User: The target is ribosomal-protein-S18p-alanine acetyltransferase from Bacillaceae: MIEQEEKEEKYTFRFMTPEDIEDVVRVERDAFRVPWDPSVFMQELTLNQFAHYIVYEESGTIFGYCGMWVVMEEAQITNVGIHSSHRGQGHGERLMRYVLAFLRHLGVVKVSLEVRVSNEVAQRLYKKVGFLKGGIRKNYYADNQEDALVMWVELDDE

The starting antibody Fv, numbered sequentially along each chain, is: VH: QVQLVQSGAEVRKPGASTKVSCKASGYISTNTYAHWVRQAPGQGLEWMGIINMGFGITTYAQKLQGRVTMTRDTSTSTVYMELSSLRSEDTAVYYCARQPLPSRGALVYLDYWGQGTLVTVSS VL: QSVLTQPSSVSGTPGQRVTISCSGSSSIIRYSGINWYQQLPGTAPKLLIYGDSNRPSGVPDRFSGSKSGTSASLAISGLQSEDEADYYCAAISDILREWVFGGGTKLTVL

Modelled complex:
């Protein structure tokens, strides 16, 4: 048996649990200038019955995640993170397509999110997976008073 | 200026209900959670529950389930806490407190508190 | 009492460093961010520390938070007479699915 066959690389999606928070926060601190604190993830996982959080793993190592709120037939993406070691490799697109398929399965017909107007990379990703530009929320981000671009997508039955 | 202003002190008999209000100003209340926390005389802080001010979704402390109801009026930026079937051990100062929503790098903390409302339950 | 355990009291003299502990289950301490609140006599609580170690604007840097194992700590260096207050740790319990406060610690400045 050769050494390459002993190192299985496997990309998987699963629901986030409280035991994941340490690893998720490591990714969060890598991905964001103003990272979510561990208690934010704990509250979402334990006190918010409409929240769904998904982790993205390579061979058991978390490198990405996406959070969302689902109320009736609508969803809002609350957080999307990919560790810098895994950027530029199509993982953001794979994660978002998985999430949209999951939301479609739940009967969601419209998904929205907010993104910094300066974040062109994320905006291009969201456009690629079908999101359209909507309105602007002025001075939305507290750290620098940056505007948020609201983006949305309608999901079909398919 | 961020403020949370609560309704005035109340005296109630055992078995009655009380409803305390908390009016928010200086921020968009639908972008926050509100919490209620009480403190019996000489005792520590006791969490009662949380309400999402945008959706009106609530979670209550299990100890108070069935006796507590939290509601909000988004047009007046006011949150309400109603406690029924009052007992003498419900005598406490009742605080409302704000938590920012997590969608913008938010943190889970209670950054602004109301002044407190003393509710006295005596026969 | 509470799922978060604090000593009932601590004391110190001006200029000294004191530490207030907050013990809990490993799931709470390890996975939940710990907050600390100060309550001066006759007033509402005030946020001192969030997310284990972060200070909001206006809180002096002589207040610090940390955690290790199943315990979190609030340290107050350069103790001042106005620090005499009750101190509460707080976190979200994944077991109870609730916010929980510690029992509180009365700090006396001698």
């Amino acid at each position: 048996m050769i050494e390459q066959e002993e190192k299985e690389e496997k990309y998987t999606f699963r629901f986030m649990t409280p035991e994941d928070i340490e690893d998720v926060v490591r990714v969060e601190r890598d991905a964001f200038r103003v990272p979510w604190d561990p208690s934010v993830f704990m509250q979402e996982l334990t006190l918010n019955q409409f929240a769904h959080y998904i982790v993205y793993e390579e061979s058991g190592t978390i490198f990405g995640y996406c959070g969302m709120w689902v109320v009736m037939e609508e969803a809002q993406i609350t957080n999307v993170g990919i560790h810098s070691s895994h950027r530029g490799q199509g993982h953001g697109e794979r994660l978002m397509r998985y999430v949209l398929a999951f939301l479609r399965h739940l009967g969601v017909v419209k998904v929205s999110l907010e993104v910094r107007v300066s974040n062109e990379v994320a905006q291009r990703l969201y456009k690629k997976v079908g999101f359209l530009k909507g309105g602007i929320r002025k001075n939305y981000y507290a750290d620098n008073q940056e505007d948020a671009l609201v983006m949305w997508v309608e999901l079909d039955d398919e | 200026q961020v403020q949370l202003v609560q309704s005035g002190a109340e005296v109630r008999k055992p078995g009655a209900s009380t409803k305390v209000s908390c009016k928010a100003s200086g921020y968009i209340s639908t972008n926050t959670y509100a919490h209620w926390v009480r403190q019996a005389p000489g005792q520590g802080l006791e969490w009662m529950g949380i309400i999402n001010m945008g959706f009106g979704i609530t979670t209550y402390a299990q100890k108070l389930q069935g006796r507590v109801t939290m509601t909000r009026d988004t047009s007046t930026s006011t949150v309400y806490m109603e406690l029924s079937s009052l007992r003498s051990e419900d005598t406490a100062v009742y605080y409302c407190a704000r938590q920012p929503l997590p969608s913008r790098g938010a943190l889970v903390y209670l950054d602004y508190w109301g002044q407190g409302t003393l509710v006295t339950v005596s026969s | 009492q509470s799922v978060l355990t604090q000593p009932s009291s601590v004391s110190g003299t001006p200029g000294q460093r004191v530490t207030i502990s907050c013990s809990g289950s490993s799931s709470i301490i390890r996975y939940s961010g710990i907050n600390w609140y100060q309550q001066l006599p006759g007033t509402a609580p005030k946020l001192l520390i969030y997310g284990d170690s972060n200070r909001p604007s206006g809180v002096p840097d002589r207040f610090s938070g940390s955690k290790s194992g199943t315990s979190a700590s609030l340290a107050i260096s350069g103790l001042q007479s106005e620090d005499e207050a009750d101190y509460y740790c707080a976190a979200i319990s994944d077991i109870l699915r609730e916010w929980v406060f510690g029992g509180g610690t009365k700090l006396t400045v001698l």

Expert: Every structure and every effect on binding here is a computed prediction, not a measurement.

User: What is the expected effect of heavy asparagine 52 to serine, in CDR-H2?

Expert: It is expected to diminish binding. Heavy Asn52 only grazes the target's Trp69, yet with serine the mutant has no reliable placement. So faint a contact does not explain the loss.

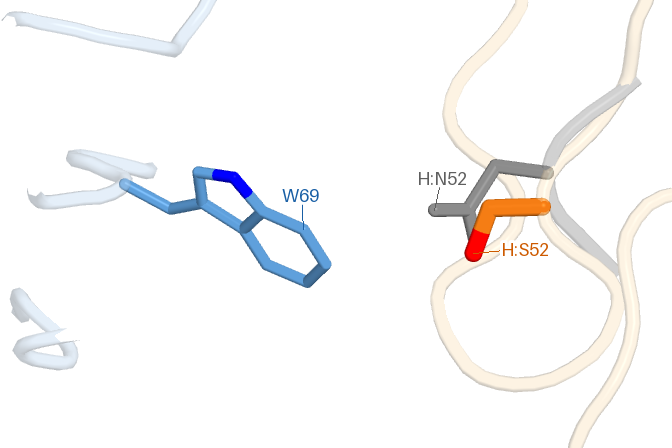
Heavy asparagine 52 to serine near the target's Trp69, with the old side chain gray, the new one orange and target residues blue. These views use one predicted model apiece and draw its polar contacts as dashes; a bond that most other predictions lack is treated as absent in the text.

User: If we introduce heavy isoleucine 50 to glutamate and heavy arginine 104 to lysine, should binding improve?

Expert: No, expect no meaningful change. In CDR-H2, Glu50 brushes the target's Gln43, as isoleucine does, and also Leu47. In CDR-H3, Lys104 gives up arginine's faint contacts with the target's Trp36 and Tyr141. The parent stays.

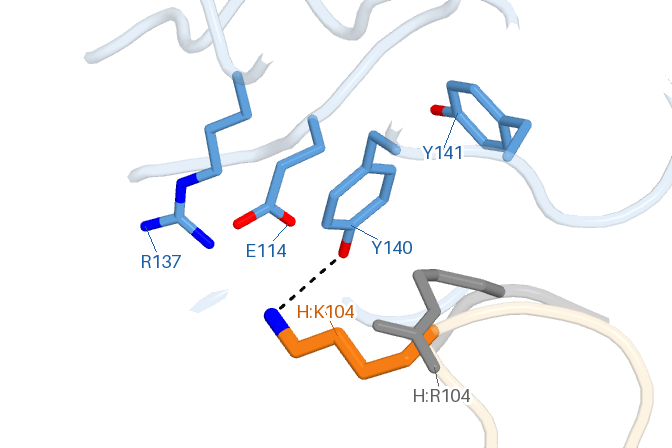
Heavy arginine 104 to lysine, with the target's Glu114, Arg137, Tyr140 and Tyr141.

User: True or false: heavy phenylalanine 55 to tyrosine with heavy glutamine 99 to aspartate outperforms the parent.

Expert: True, by a large predicted margin, so this mutant becomes the parent. In CDR-H2, Tyr55 keeps an aromatic ring against the target's strand residues Trp69 and Val71. In CDR-H3, Asp99 trades glutamine's hydrogen bond to the target's Gln43 for a light touch. Heavy Tyr33 gains a hydrogen bond to the target's Asn48, and heavy Ile50 and Tyr109 settle against its Gln43 and Val40. The fit may improve overall, but neither substitution can be credited alone.

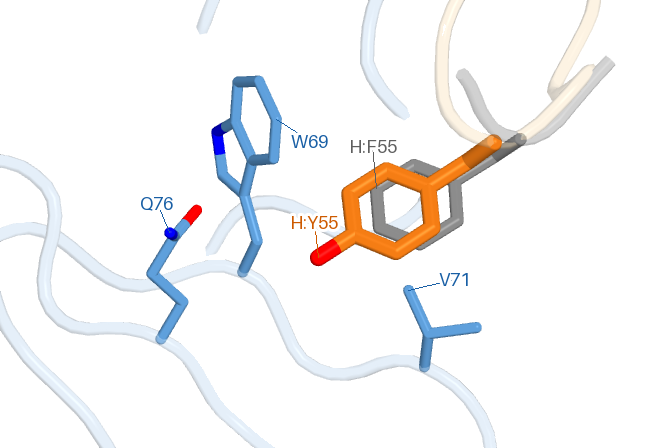
Heavy phenylalanine 55 to tyrosine, with the target's Trp69, Val71 and Gln76.

User: What should heavy proline 102 to lysine with light isoleucine 92 to glutamine do?

Expert: Predicted binding falls sharply, and the pose becomes uncertain. In the parent, heavy Pro102 of CDR-H3 rests on the target's Trp69, and light Ile92 of CDR-L3 on its Met42 and Gln43. Both substitutions put polar groups into largely nonpolar contacts, so either could be responsible.

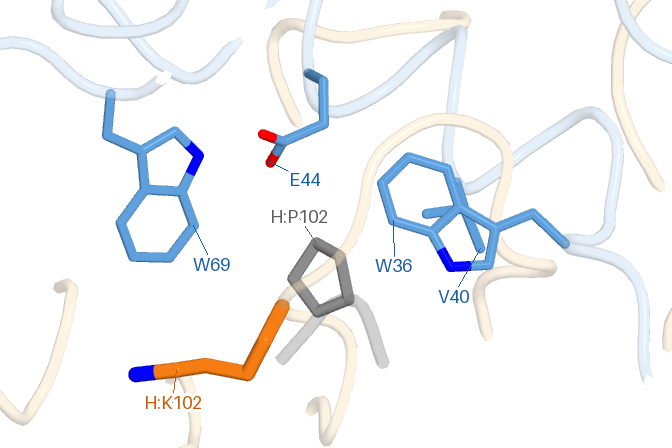
Heavy proline 102 to lysine, laid onto the parent's pose, with the target's Trp36, Val40, Glu44 and Trp69.

User: Would heavy serine 103 to glutamate with light arginine 97 to leucine improve the binder?

Expert: No, expect a steep decline, with no dependable pose. The parent has a backbone hydrogen bond between heavy Ser103 and the target's Trp36, while light Arg97 of CDR-L3 lies against the target's Thr46. Both substitutions make the binder more negative, which may suit this acidic target poorly.

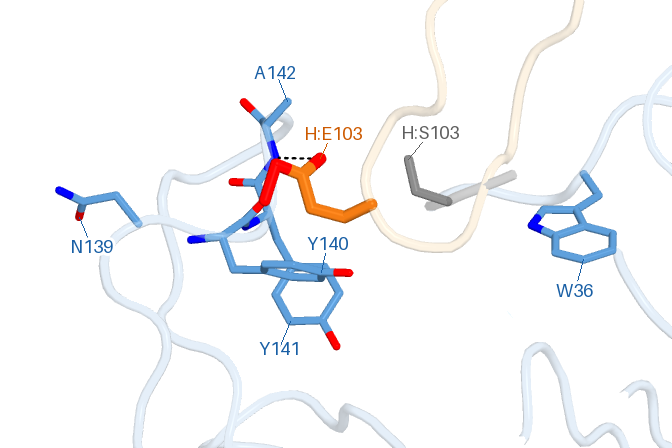
Heavy serine 103 to glutamate, with the target's Trp36, Asn139, Tyr140, Tyr141 and Ala142.

User: True or false: heavy aspartate 99 to leucine with heavy arginine 104 to threonine beats the parent.

Expert: False, it is predicted to underperform. Heavy Leu99 skims the target's Gln43 much as aspartate does. In this parent, heavy Arg104 forms a salt bridge with the target's Glu28 and leans on Phe32, whereas the short, neutral threonine meets Tyr140 instead. That exchange may be the cost, though the pairing leaves it open.

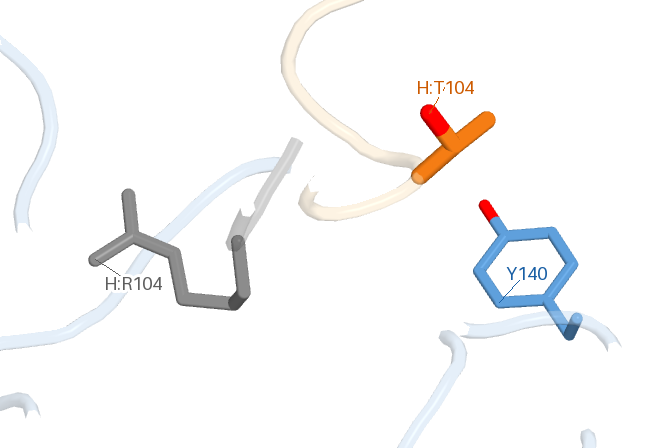
Heavy arginine 104 to threonine, with the parent laid onto the mutant's pose, beside the target's Tyr140.

User: What is expected from heavy histidine 35 to aspartate with light glycine 33 to leucine?

Expert: Much weaker predicted binding, without a settled pose. Heavy His35 of CDR-H1 just reaches the target's Gln43, and light Gly33 of CDR-L1 its Pro38 and Ser39. A new charge or added bulk so near this target helix could disturb the fit.

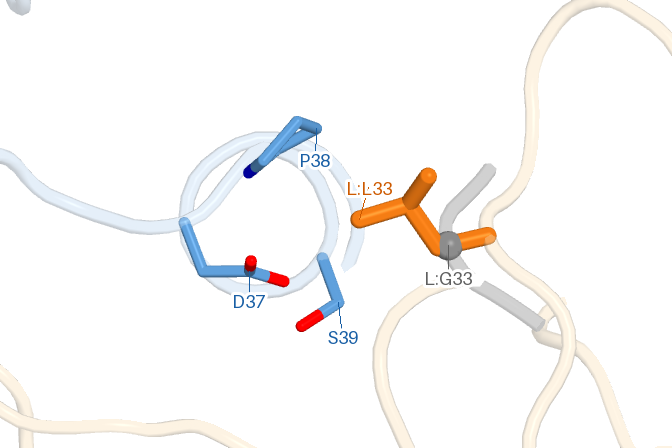
Light glycine 33 to leucine, with the target's Asp37, Pro38 and Ser39.

User: If we introduce heavy leucine 101 to arginine and light isoleucine 92 to valine, should we expect improvement?

Expert: No, expect a decline. Neither residue at heavy 101, in CDR-H3, holds a lasting target contact. The smaller light Val92 meets the target's Thr46 and Leu47 instead of Met42 and Gln43. The pose shifts, and heavy Tyr33 loses its hydrogen bonds to the target's Glu44 and Asn48, which plausibly contributes.

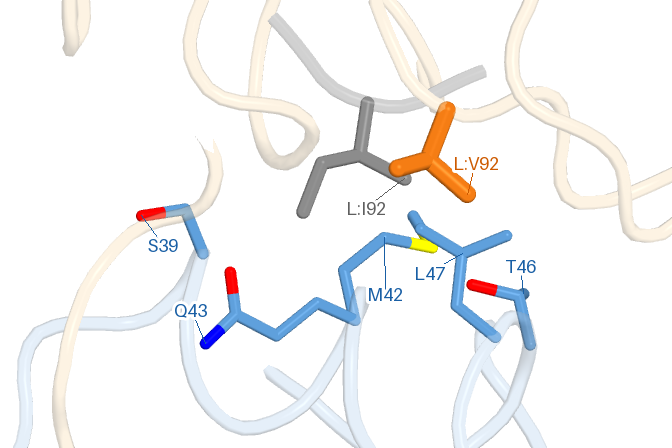
Light isoleucine 92 to valine, with the target's Ser39, Met42, Gln43, Thr46 and Leu47.

User: True or false: light serine 32 to tyrosine, in CDR-L1, outperforms the parent.

Expert: False, it is predicted to fall far behind. The ring presses against the target's Pro38, Ser39 and Met42, which serine only brushes. But neighboring light Tyr31 loses the target's Pro18 and Glu19, so the added bulk seems to displace useful contacts.

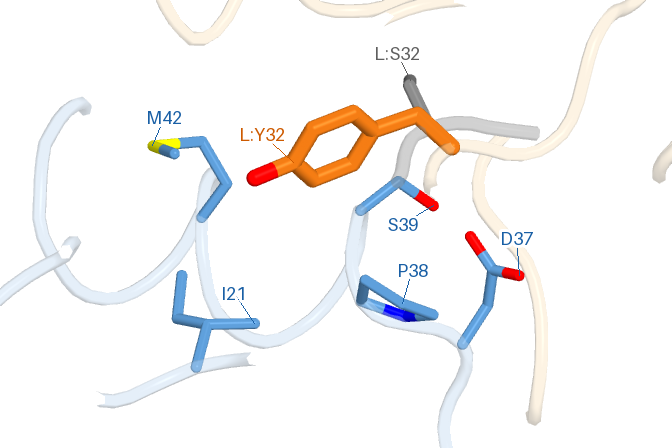
Light serine 32 to tyrosine, with the parent laid onto the mutant's pose, beside the target's Ile21, Asp37, Pro38, Ser39 and Met42.

User: And the expected effect of light serine 32 to isoleucine?

Expert: It is expected to diminish binding greatly, and no trustworthy pose emerges. Together with the tyrosine result, this suggests that the space beside the target's Ser39 and Met42 suits a small side chain.

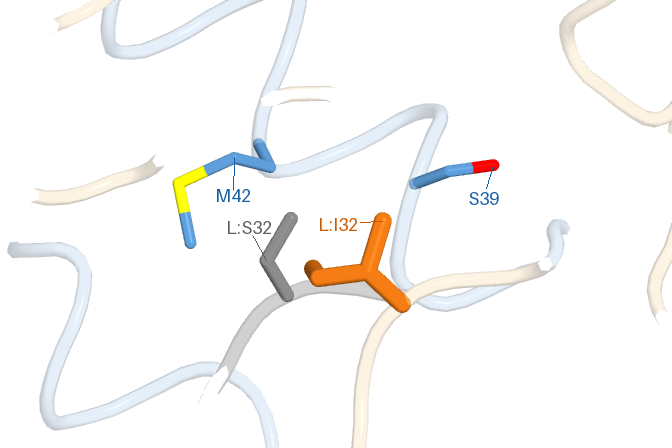
Light serine 32 to isoleucine, with the target's Ser39 and Met42.

User: Should heavy glycine 105 to tryptophan, in CDR-H3, improve the binder?

Expert: No, expect a large decline. Glycine sits lightly by the target's Val34, while tryptophan lies against Ala142, and heavy Tyr109 loses the target's Val40. These contacts hardly account for such a drop, but the loop may need glycine's small size or backbone freedom.

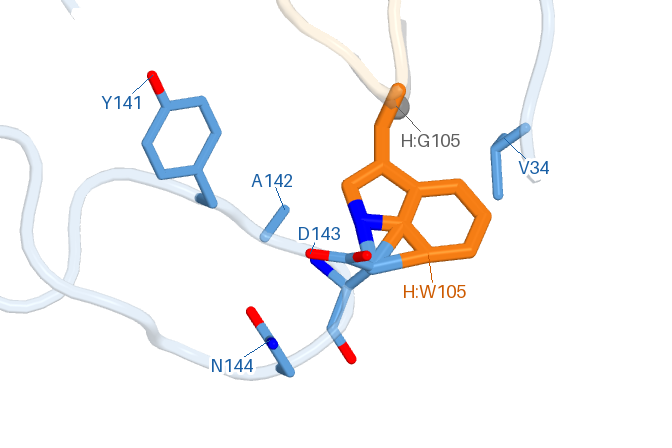
Heavy glycine 105 to tryptophan, with the target's Val34, Tyr141, Ala142, Asp143 and Asn144.

User: True or false: heavy leucine 107 to lysine, also in CDR-H3, beats the parent.

Expert: True, it is predicted to outperform it, and it becomes the parent. Leucine rests on the target's Trp36, whereas lysine lies against Val40. Its hydrocarbon stem can still pack, and its charge may suit the nearby target Asp37, although no salt bridge appears.

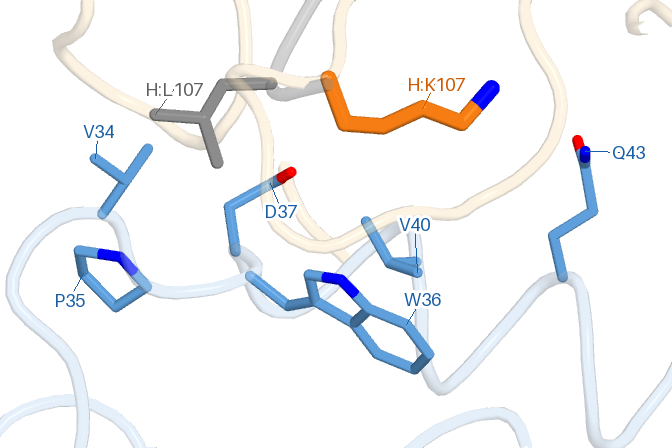
Heavy leucine 107 to lysine, with the target's Val34, Pro35, Trp36, Asp37, Val40 and Gln43.

User: What is the expected effect of heavy leucine 101 to glycine?

Expert: Essentially none is expected, so the parent stays. Heavy Leu101 now touches the target's Trp69, and glycine gives that up. Heavy Asn31 moves against Trp69, perhaps compensating.

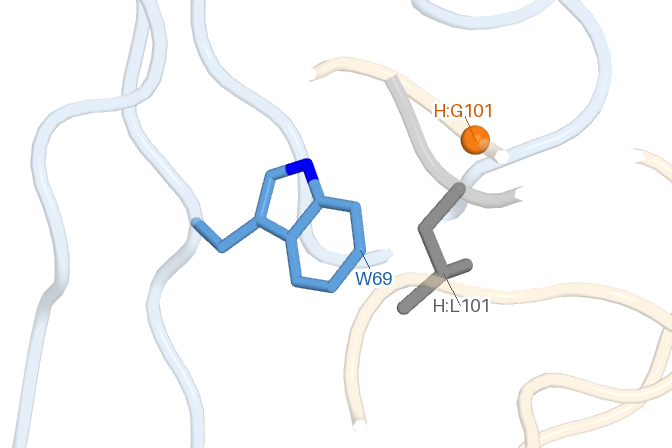
Heavy leucine 101 to glycine, with the target's Trp69.

User: Would heavy arginine 104 to methionine be an improvement?

Expert: No, expect a decline. Here arginine pairs with the target's Glu28, hydrogen bonds to Asn79 and the Val34 backbone, and lies among Phe32, Trp36 and Tyr141. Methionine is long but uncharged, and finds only the target's Tyr140. With threonine also in a weaker mutant and lysine in an unchanged one, positive charge appears useful here.

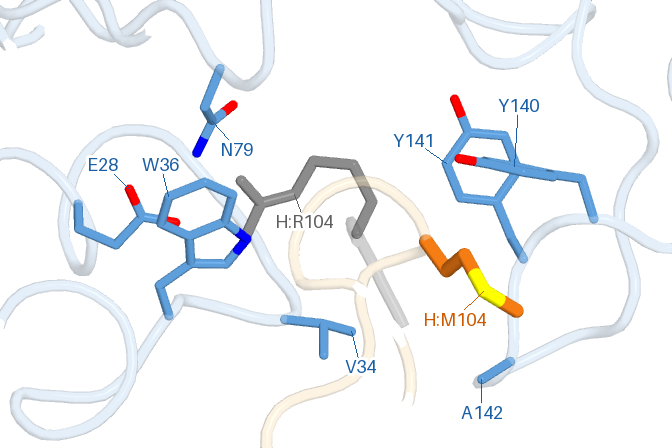
Heavy arginine 104 to methionine, with the target's Glu28, Val34, Trp36, Asn79, Tyr140, Tyr141 and Ala142.

User: True or false: heavy tyrosine 33 to glutamine with heavy tyrosine 109 to arginine outperforms the parent.

Expert: False, it is predicted to underperform. In CDR-H1, Tyr33 hydrogen bonds to the target's Glu44 and Asn48, while the shorter glutamine only grazes Gln43. In CDR-H3, Tyr109 covers the target's Asp37, Ser39 and Val40 and bonds to the Val40 backbone, while arginine makes no persistent contact. Either loss could matter.

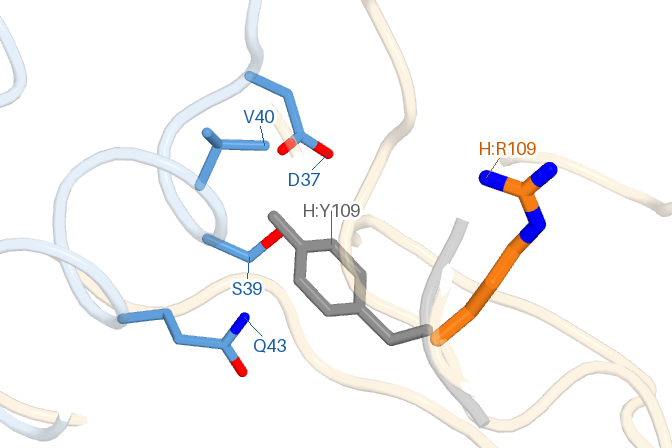
Heavy tyrosine 109 to arginine, with the target's Asp37, Ser39, Val40 and Gln43.

User: What should light isoleucine 92 to leucine do?

Expert: It is expected to have no real effect, and the parent stays. Leucine keeps the contacts with the target's Met42 and Gln43 and adds Leu47. Similar size and hydrophobicity seem sufficient.

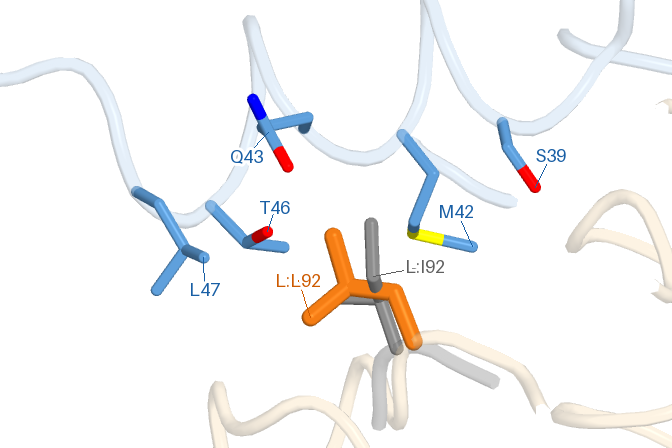
Light isoleucine 92 to leucine, with the target's Ser39, Met42, Gln43, Thr46 and Leu47.

User: If we introduce heavy asparagine 31 to aspartate and heavy tyrosine 109 to arginine, should binding improve?

Expert: Yes, improvement is expected, and both are carried forward. Neither residue at heavy 31, in CDR-H1, holds the target steadily, and heavy Arg109 keeps only the target's Val40. Heavy Pro102 gains a backbone hydrogen bond to the target's Trp36, while heavy Arg104 leaves the target's Glu28 for Tyr140, so that salt bridge seems dispensable. The contacts do not clearly explain the gain. Since Arg109 appears in both a weaker and a stronger mutant, losing heavy Tyr33 is the likelier cause of the earlier decline.

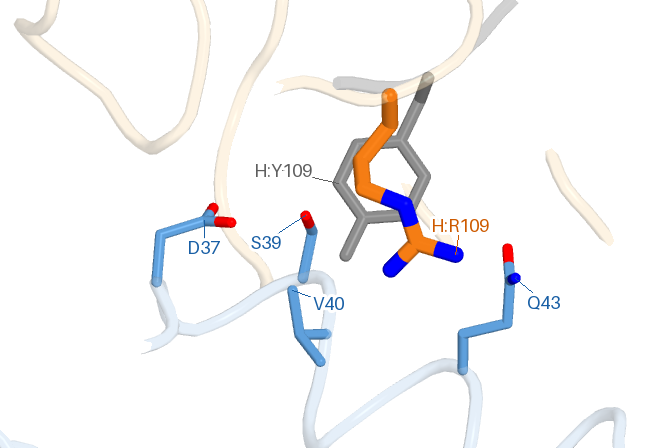
Heavy tyrosine 109 to arginine, with the target's Asp37, Ser39, Val40 and Gln43.

User: Which design is best overall?

Expert: That last mutant, with a confidently modelled interface and far better predicted binding than the start. It carries heavy Asp31, Tyr55, Asp99, Lys107 and Arg109, with the light chain unchanged: VH: QVQLVQSGAEVRKPGASTKVSCKASGYISTDTYAHWVRQAPGQGLEWMGIINMGYGITTYAQKLQGRVTMTRDTSTSTVYMELSSLRSEDTAVYYCARDPLPSRGAKVRLDYWGQGTLVTVSS VL: QSVLTQPSSVSGTPGQRVTISCSGSSSIIRYSGINWYQQLPGTAPKLLIYGDSNRPSGVPDRFSGSKSGTSASLAISGLQSEDEADYYCAAISDILREWVFGGGTKLTVL

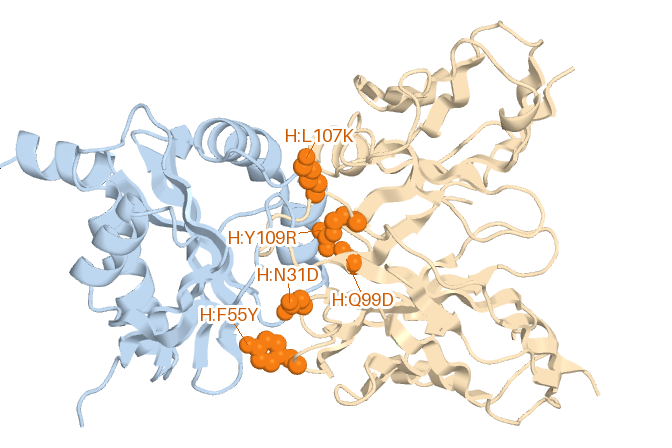
The final complex, with the target pale blue, the binder pale orange and side chains that differ from the start as orange spheres.

User: What does this target want from a binder?

Expert: The predictions favor a close fit around the target's helix from Pro38 to Leu47 and its neighboring Trp69. Heavy Tyr33 bonds to the target's Glu44 and Asn48, aromatic heavy Tyr55 covers its Trp69 and Val71, and heavy Pro102 meets its Trp36 and Val40. Heavy Asp99 and light Trp99 hydrogen bond to the target's Gln43, and light Arg97 to its backbone at Leu45 and Thr46. Light Arg30 and Tyr31 engage the target's Glu22, Pro18 and Glu19, though their substitution is untested.

The predictions also favor isoleucine or leucine at light 92, asparagine over serine at heavy 52, and long, positive side chains at heavy 104 and 107. Arginine suits heavy 109 alongside heavy Tyr33 and Asp31, but does not appear to help at heavy 101. They disfavor bulk at light 32 and heavy 105, and possibly light 33, where a larger side chain can add contacts and still weaken predicted binding.